Client: The target is bacterial phosphoenolpyruvate guanylyltransferase: MTLWAIVPVKPLQRGKSRLSSILSVTERTTLNQSMLINTLKTLKSVNEIDTVLVVSRDPAALAVARDFDAKTVLEDGNPELNTALRRAAMVAIAYYANQILVMPADLPLVKVEHIKSILALSGKAPELIIAPDRRKDGTNALYINPADLIDFYYGPGSFKKHLKAAEIKGAAIQIVENEALGLDLDLPEDLQLLTEIESSVKTGITA

The starting nanobody, numbered sequentially, is: DVQLVESGGGLVQPGGSLRLSCAASESIFSFYFIAWYRQGPGEQRELVAVIDQGGIQFYADSVKGRFTISRDNAKNMVYLLMSNLRPEDTAVYYCNRRIPGPWGQGTQVTVSS

The two are predicted to dock like this:
């Protein structure tokens, strides 16, 4: 059984635009690069993951991925996220991936234990394991078995869309909720939550 | 129940060229992708090249720059043009659109002086 992790990455200097009121372009670029590096280190430390595939239109993000021995897919133009994920899944499946884990690069609290907690729930195909954002509107981590189980519907309301798609396929569905998998860093409020969590529980935000 | 039949293999000298064909028994218009794979003696089947429905291509590092995948929807054909062939390209070549899926007989390519 072959599991591939897919990490879609926006251009490092253009991500987190909604933090522009409190972070400069340089600060956002450094933050995005640091989170990508932490995501790659975390995924490469999970023995159950056979390959990490980074998909991006940003050559700088892909260069970082190659430094961690991840496979890369360069996008042309400015493709929509779900189109990028479909193409990355095609490459993974063509390389004999049986399962796919989609992992965003903007989950600053995620560690190996959180990824292993998702994988520990895996049983028989067809199945989907999903970690929503903390508002239960979007999707953060998404595990699918088989690798072509559903199309991707990332974006507003995607949590319910992914659940419906899996239900139509007759897949077993499991939902994983915890602070680490629920906190994607997008808004100024997310930085406030991260600070609060860090002051009550020391976390390894440093690379 | 789509059948895919490989052809066009043969014996060629190093540096030579061959064009492999993948013939489908039904329309390929709606296929998400079609890919070429190869299997050398005692080896696992490895990916060579992929072409999706829109014509976007992907190549394994070992063949990038030497091989070209293409599709002809009107003829229900996918092609693999292999140039600058090397002895390590010796294998049975297969095309497939579904993984895991049924495999055809393949077509033998032998690169030898």
């Amino acid at each position: 059984m072959t599991l591939w992790a897919i990490v879609p990455v926006k251009p490092l200097q253009r991500g987190k635009s909604r933090l522009s009121s409190i972070l400069s372009v340089t600060e956002r670029t450094t933050l995005n690069q640091s989170m990508l590096i932490n995501t790659l280190k975390t995924l490469k430390s999970v023995n159950e993951i056979d390959t990490v595939l980074v998909v991006s239109r940003d050559p700088a993000a892909l260069a970082v991925a190659r430094d961690f021995d991840a496979k890369t897919v360069l996008e042309d133009g400015n493709p929509e996220l779900n189109t990028a994920l479909r193409r990355a899944a095609m490459v993974a499946i063509a390389y004999y991936a049986n399962q796919i884990l989609v992992m965003p690069a903007d989950l600053p609290l995620v560690k190996v234990e959180h990824i292993k907690s998702i994988l520990a729930l895996s049983g028989k195909a067809p199945e989907l394991i999903i970690a929503p954002d903390r508002r239960k509107d979007g999707t953060n981590a998404l595990y699918i078995n088989p690798a072509d189980l559903i199309d991707f519907y990332y974006g507003p309301g995607s949590f319910k869309k992914h659940l419906k798609a899996a239900e139509i396929k007759g897949a077993a569905i499991q939902i994983v909720e915890n602070e680490a998998l629920g906190l994607d860093l997008d808004l100024p409020e997310d930085l406030q939550l991260l600070t609060e969590i860090e002051s009550s529980v020391k976390t390894g935000i440093t690379a | 129940d789509v059948q895919l039949v490989e052809s066009g293999g043969g014996l060629v000298q190093p540096g030579g060229s061959l064009r492999l064909s993948c013939a489908a028994s039904e329309s390929i218009f709606s296929f998400y992708f079609i890919a070429w794979y190869r299997q050398g003696p005692g080896e696992q089947r490895e990916l060579v090249a992929v072409i999706d429905q829109g014509g976007i291509q992907f190549y394994a590092d070992s063949v990038k720059g030497r091989f070209t995948i293409s599709r002809d929807n009107a003829k229900n054909m996918v092609y693999l043009l292999m140039s600058n062939l090397r002895p390590e390209d010796t294998a049975v070549y297969y095309c497939n659109r579904r993984i895991p899926g049924p495999w055809g007989q393949g077509t033998q390519v032998t690169v030898s002086s």

Consultant: All the structures and outcomes here come from prediction, and none from experiment.

Client: The first candidate is Y32F+F33W, in the nanobody's CDR1. What do those residues touch?

Consultant: Tyr32 hydrogen-bonds to the backbone of the target's Arg86 and rests against Arg86 and Met90, while Phe33 meets Met90 and Ile93 on the same helix. The pair is predicted to diminish binding, so the parent stays. No reliable placement emerges. Losing the hydroxyl could matter, as could enlarging the neighboring ring, but the effects can't be separated.

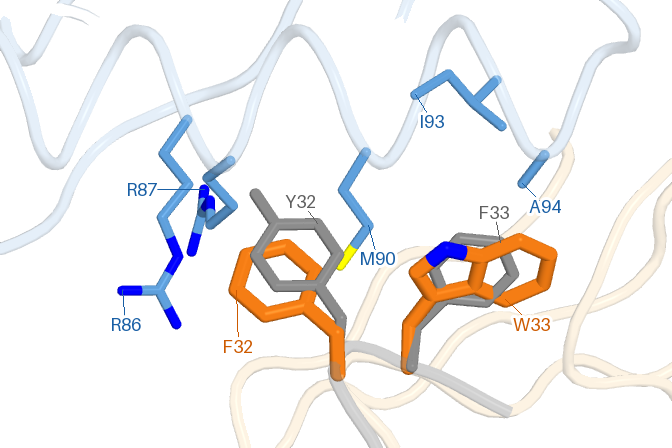
Y32F+F33W near the target's Arg86, Met90 and Ile93, with old side chains gray, new ones orange and target residues blue. Only one of the repeated predictions is pictured each time, with dashes for its possible hydrogen bonds; the text follows the consensus of the predictions, so the two can differ.

Client: What about D52Y, in CDR2?

Consultant: Asp52 lies against the target's Met90. This candidate is inferior by the score and is dropped. Its position on the target is uncertain, so I can only suggest that the ring is too bulky here or that the negative charge is useful.

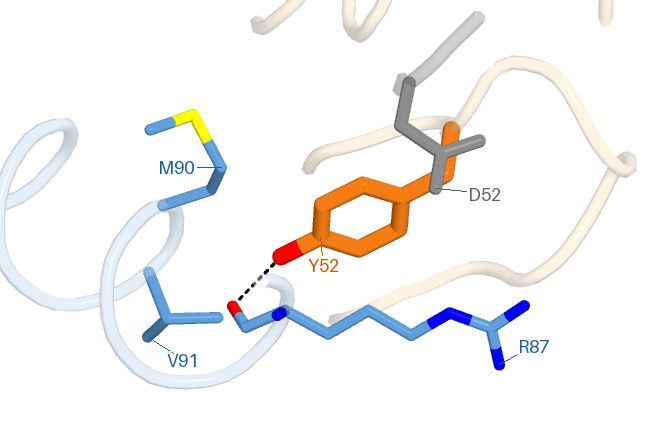
D52Y beside the target's Arg87, Met90 and Val91.

Client: And F58Y, also in CDR2?

Consultant: Phe58 sits against the target's Val91 and Tyr95. The modelled interface improves, making this the new parent. Tyr58 keeps those contacts, reaches Val73 on a target strand and hydrogen-bonds to Tyr95. It probably helps by adding a polar tip while preserving the ring that covers this hydrophobic patch.

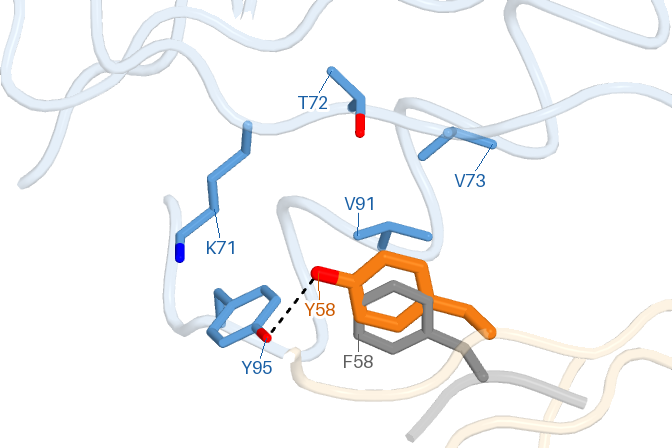
F58Y with the target's Val73, Val91 and Tyr95.

Client: How does I56W+Y58E fare?

Consultant: In CDR2, Ile56 leans on the target's Arg87, and Tyr58 covers Val73, Val91 and Tyr95. The candidate is predicted to bind far more weakly, and we keep the parent. There is no trustworthy pose to inspect. Glutamate seems a poor partner for valines, though the large tryptophan may share the blame.

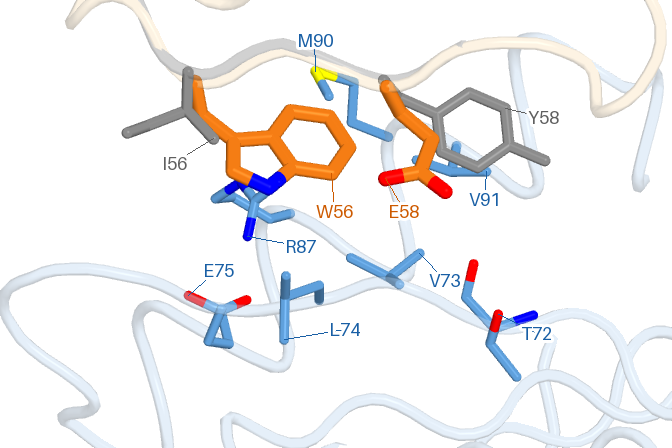
I56W+Y58E laid onto the parent's pose, near the target's Val73, Arg87 and Val91.

Client: What happens with Y32H+Y58R+I99V?

Consultant: Tyr32 touches the target's Arg86 and Met90, Tyr58 occupies the valine patch, and Ile99 in CDR3 meets Tyr96 in a target loop. The modelled interface deteriorates sharply, so none of these is kept. The nanobody finds no dependable placement. A charge again replaces the ring at 58, which is a plausible cause, but the other changes could contribute.

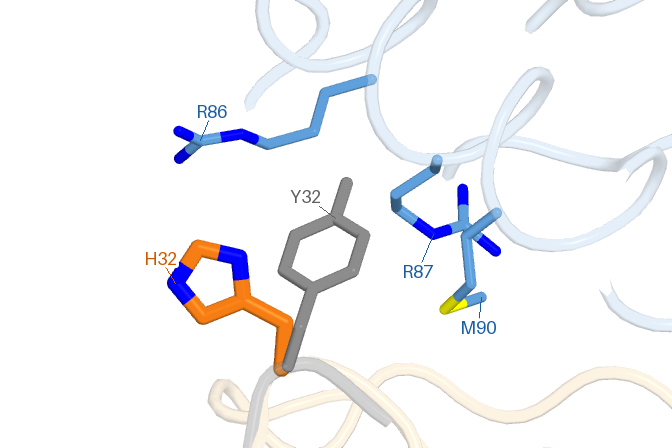
Y32H laid onto the parent's pose, beside the target's Arg86, Arg87 and Met90.

Client: What does F29A do?

Consultant: Phe29, in CDR1, has no lasting contact with the target. The change is predicted to be tolerated, with no real gain, and the parent stands. Ala29 also stays clear of the target, suggesting that the interface doesn't need this ring.

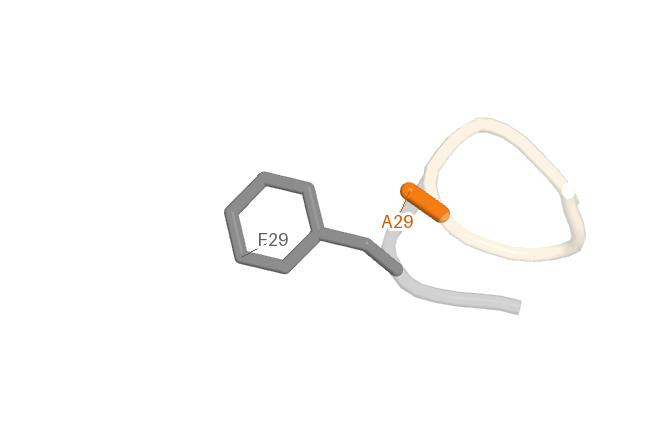
F29A, with no target residue close enough to be drawn.

Client: And Y32W?

Consultant: It replaces the tyrosine that bonds to the backbone of the target's Arg86 and touches Met90. The result is about level by the score, so Tyr32 stays. Trp32 still lies against Arg86 and trades the hydrogen bond and Met90 for Ile93 and Asp148. The new surface may offset the losses, which implies that the bond is dispensable.

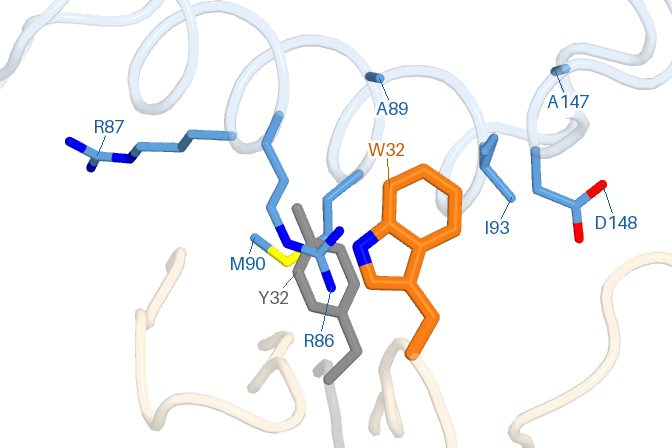
Y32W among the target's Arg86, Met90, Ile93 and Asp148.

Client: What about Y58D alone?

Consultant: Tyr58 contacts the target's Val73 and Val91 and hydrogen-bonds to Tyr95. Replacing it is predicted to be highly damaging, and the parent is retained. No credible pose results, but this time the loss belongs to one change. Aspartate is probably too short to cover the patch, and its charge is costly to bury there.

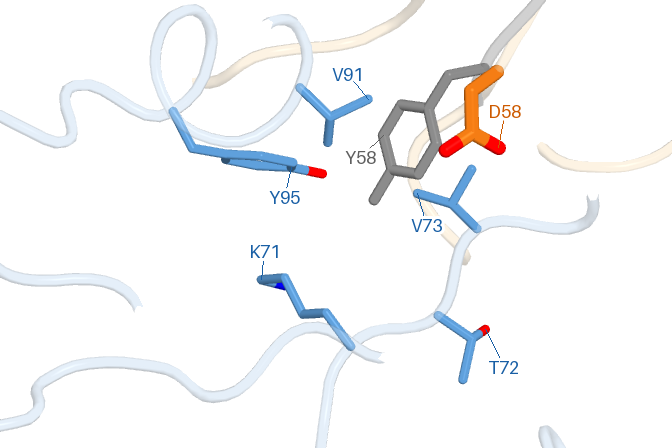
Y58D laid onto the parent's pose, near the target's Val73, Val91 and Tyr95.

Client: How about F33M+I99L?

Consultant: In this parent, Phe33 touches the target's Met90, and Ile99 touches Tyr96. The candidate is far inferior by the score and is set aside. Both swaps preserve hydrophobic character, yet the model can't settle on a placement. Shape may matter, but there are no contacts to explain the drop.

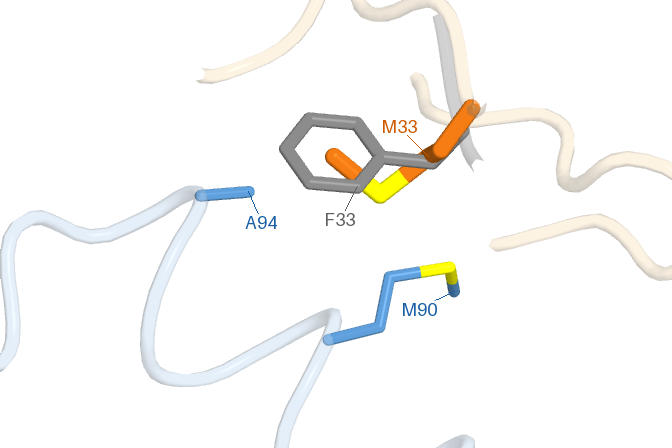
F33M laid onto the parent's pose, beside the target's Met90 and Ala94.

Client: What comes of I56L+Q57K+I99Y?

Consultant: Ile56 rests on the target's Arg87, Gln57 only grazes it, and Ile99 meets Tyr96. Together the changes are predicted to boost binding, and this becomes the parent. Leu56 spreads across the target's Arg86, Arg87 and Met90, and Lys57 hydrogen-bonds to Arg87 through its backbone. Tyr99 has no consistent contact, while the nanobody's Pro100 takes over against Tyr96. Tyr58 loses both its bond and its packing with Tyr95. A closer fit of CDR2 along the helix may outweigh that loss, though no single change can take the credit.

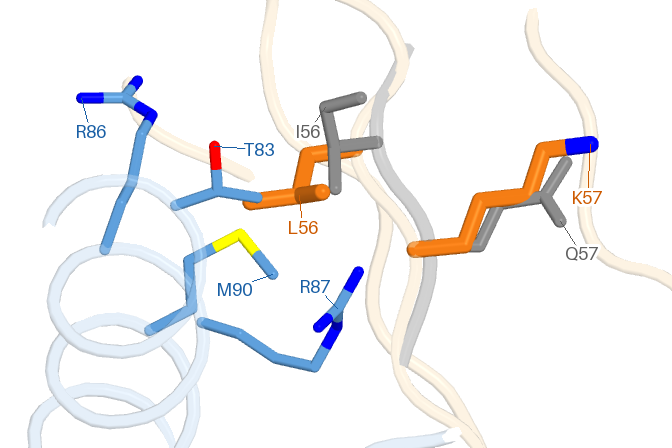
I56L+Q57K near the target's Arg86, Arg87 and Met90, with the old binder laid onto the new pose.

Client: And Y32V+D52F?

Consultant: By now Tyr32 lies against the target's Ile93 and Asp148, while Asp52 forms a salt bridge with Arg86 and touches Met90. This pair is predicted to diminish binding greatly, so the parent holds. Val32 loses steady contact, and Phe52 keeps Met90 but cannot form the bridge. The pose shifts, with the nanobody's Phe33 and Tyr37 gaining contacts to Tyr96 as Val50, Leu56 and Lys57 lose contacts along the helix. Taken with D52Y, this suggests that a small acid suits position 52 better than a ring, although shortening residue 32 may also hurt.

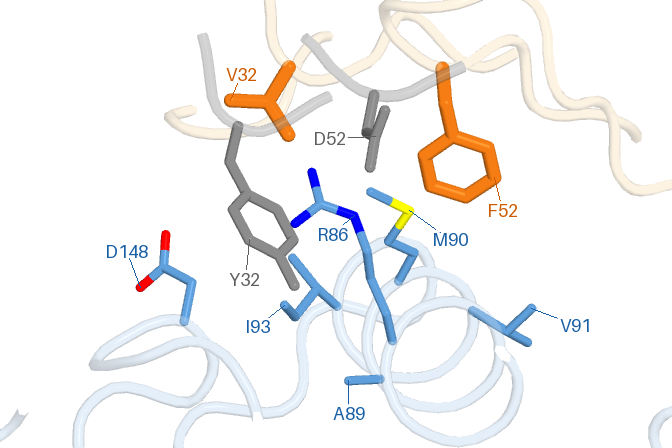
Y32V+D52F with the target's Arg86, Met90, Ile93 and Asp148.

Client: What about Y32N+Y58F+P100Y?

Consultant: Tyr32 meets the target's Ile93 and Asp148, Tyr58 covers Val73 and Val91, and Pro100 touches Tyr96. The modelled interface deteriorates badly, and the changes are discarded. No convincing pose remains. Phenylalanine at 58 supported the starting interface, so I would sooner suspect the smaller residue at 32 or the bulkier one at 100, without being able to choose.

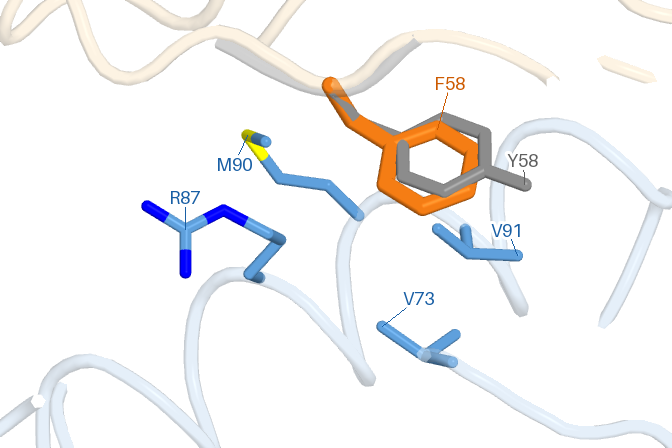
Y58F laid onto the parent's pose, near the target's Val73, Met90 and Val91.

Client: How does F33I+R98N do?

Consultant: Phe33 now contacts the target's Ile93 and Ala94, while Arg98 in CDR3 has no stable partner on the target. The candidate is superior by the score and replaces the parent. Ile33 touches Met90 as well as Ile93 and Ala94, and Asn98 hydrogen-bonds to the target's Asp148. The nanobody's Val50 gains Ala94 and its Tyr99 reaches Asp148, while Asp52 slips off Met90. A compact branched side chain may fit the helix more snugly, and the new polar contact may help too.

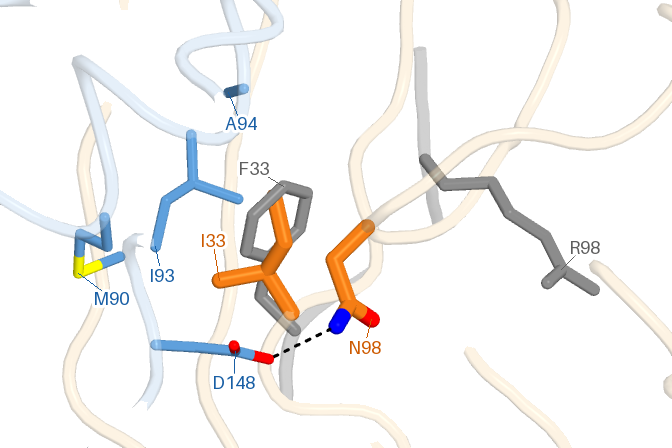
F33I+R98N with the target's Met90, Ile93, Ala94 and Asp148.

Client: And F29S+P100G?

Consultant: Phe29 is still away from the target, and Pro100 rests on its Tyr96. The pair is predicted to be advantageous, so it is carried forward. Neither new residue makes steady contact. Instead, the nanobody's Tyr99 leaves Asp148 to lie against the target's Ile93 and hydrogen-bond to the backbone of Ala97, and Asp52 regains Met90. Glycine may free CDR3 to reposition that tyrosine, but a contribution from Ser29 can't be excluded.

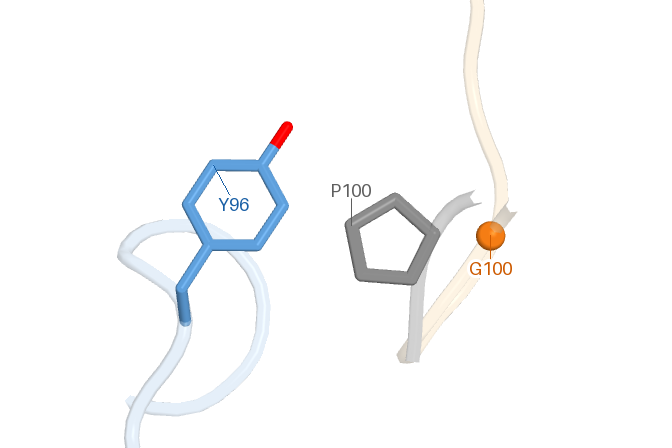
P100G beside the target's Tyr96.

Client: What about Y32H+L56P+Y58N?

Consultant: Tyr32 touches the target's Ile93 and Asp148, Leu56 spans Arg86, Arg87 and Met90, and Tyr58 covers Val73 and Val91. This candidate is predicted to bind much more weakly, leaving the parent in place. His32 only brushes Asp148, Pro56 retains just Met90, and Asn58 loses Val73 while keeping Val91 and bonding to Arg87. The nanobody's Lys64 comes near the target's similarly charged Arg87. Asn98 loses its bond to Asp148, and Tyr99 lets go of Ile93 and Ala97. The smaller side chains probably cover too little surface for the new bond to compensate.

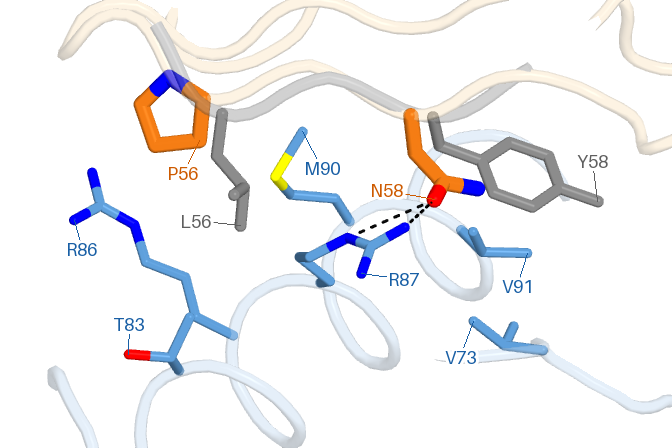
Y32H+L56P+Y58N at positions 56 and 58, near the target's Val73, Arg87, Met90 and Val91.

Client: Which design is best overall?

Consultant: The one carrying F29S+F33I+I56L+Q57K+F58Y+R98N+I99Y+P100G. It has a confidently modelled interface and is predicted to bind far more tightly than the start.

Its sequence is: DVQLVESGGGLVQPGGSLRLSCAASESISSFYIIAWYRQGPGEQRELVAVIDQGGLKYYADSVKGRFTISRDNAKNMVYLLMSNLRPEDTAVYYCNRNYGGPWGQGTQVTVSS

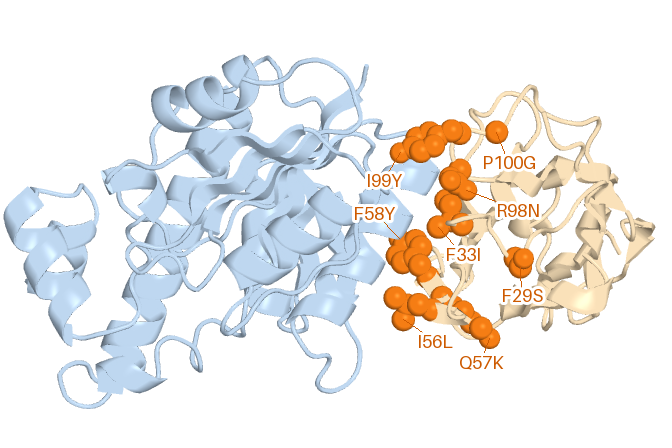
The whole final complex, with the target pale blue, the binder pale orange and side chains that differ from the start as orange spheres.

Client: So what does this target want from a binder?

Consultant: The predictions favor hydrophobic cover for the target's helix around Met90, Ile93 and Ala94, supplied by the nanobody's Ile33, Val50 and Leu56. They favor aromatics at its edges: tyrosine at 58 over the target's Val73 and Val91, and tyrosine at 32 near Ile93 and Asp148, with tryptophan tolerated there in an earlier parent. In the nanobody's framework, Leu47 meets the target's Ala94 and Tyr95, while Tyr37 and Trp103 contact Tyr96.

Polar contacts complete the modelled fit. The nanobody's Asp52 pairs with the target's Arg86, the backbone of Lys57 bonds to Arg87, and Asn98 bonds to Asp148. Tyr37 and Tyr99 bond to the target's backbone at Ala94 and Ala97, respectively, with Gly100 perhaps letting Tyr99 settle.

The clearest things to avoid are aspartate at 58 and tyrosine at 52, each unfavorable on its own. From combined changes, and so less certainly, the predictions also disfavor other charged or small polar residues at 58, phenylalanine at 52 and smaller side chains at 32.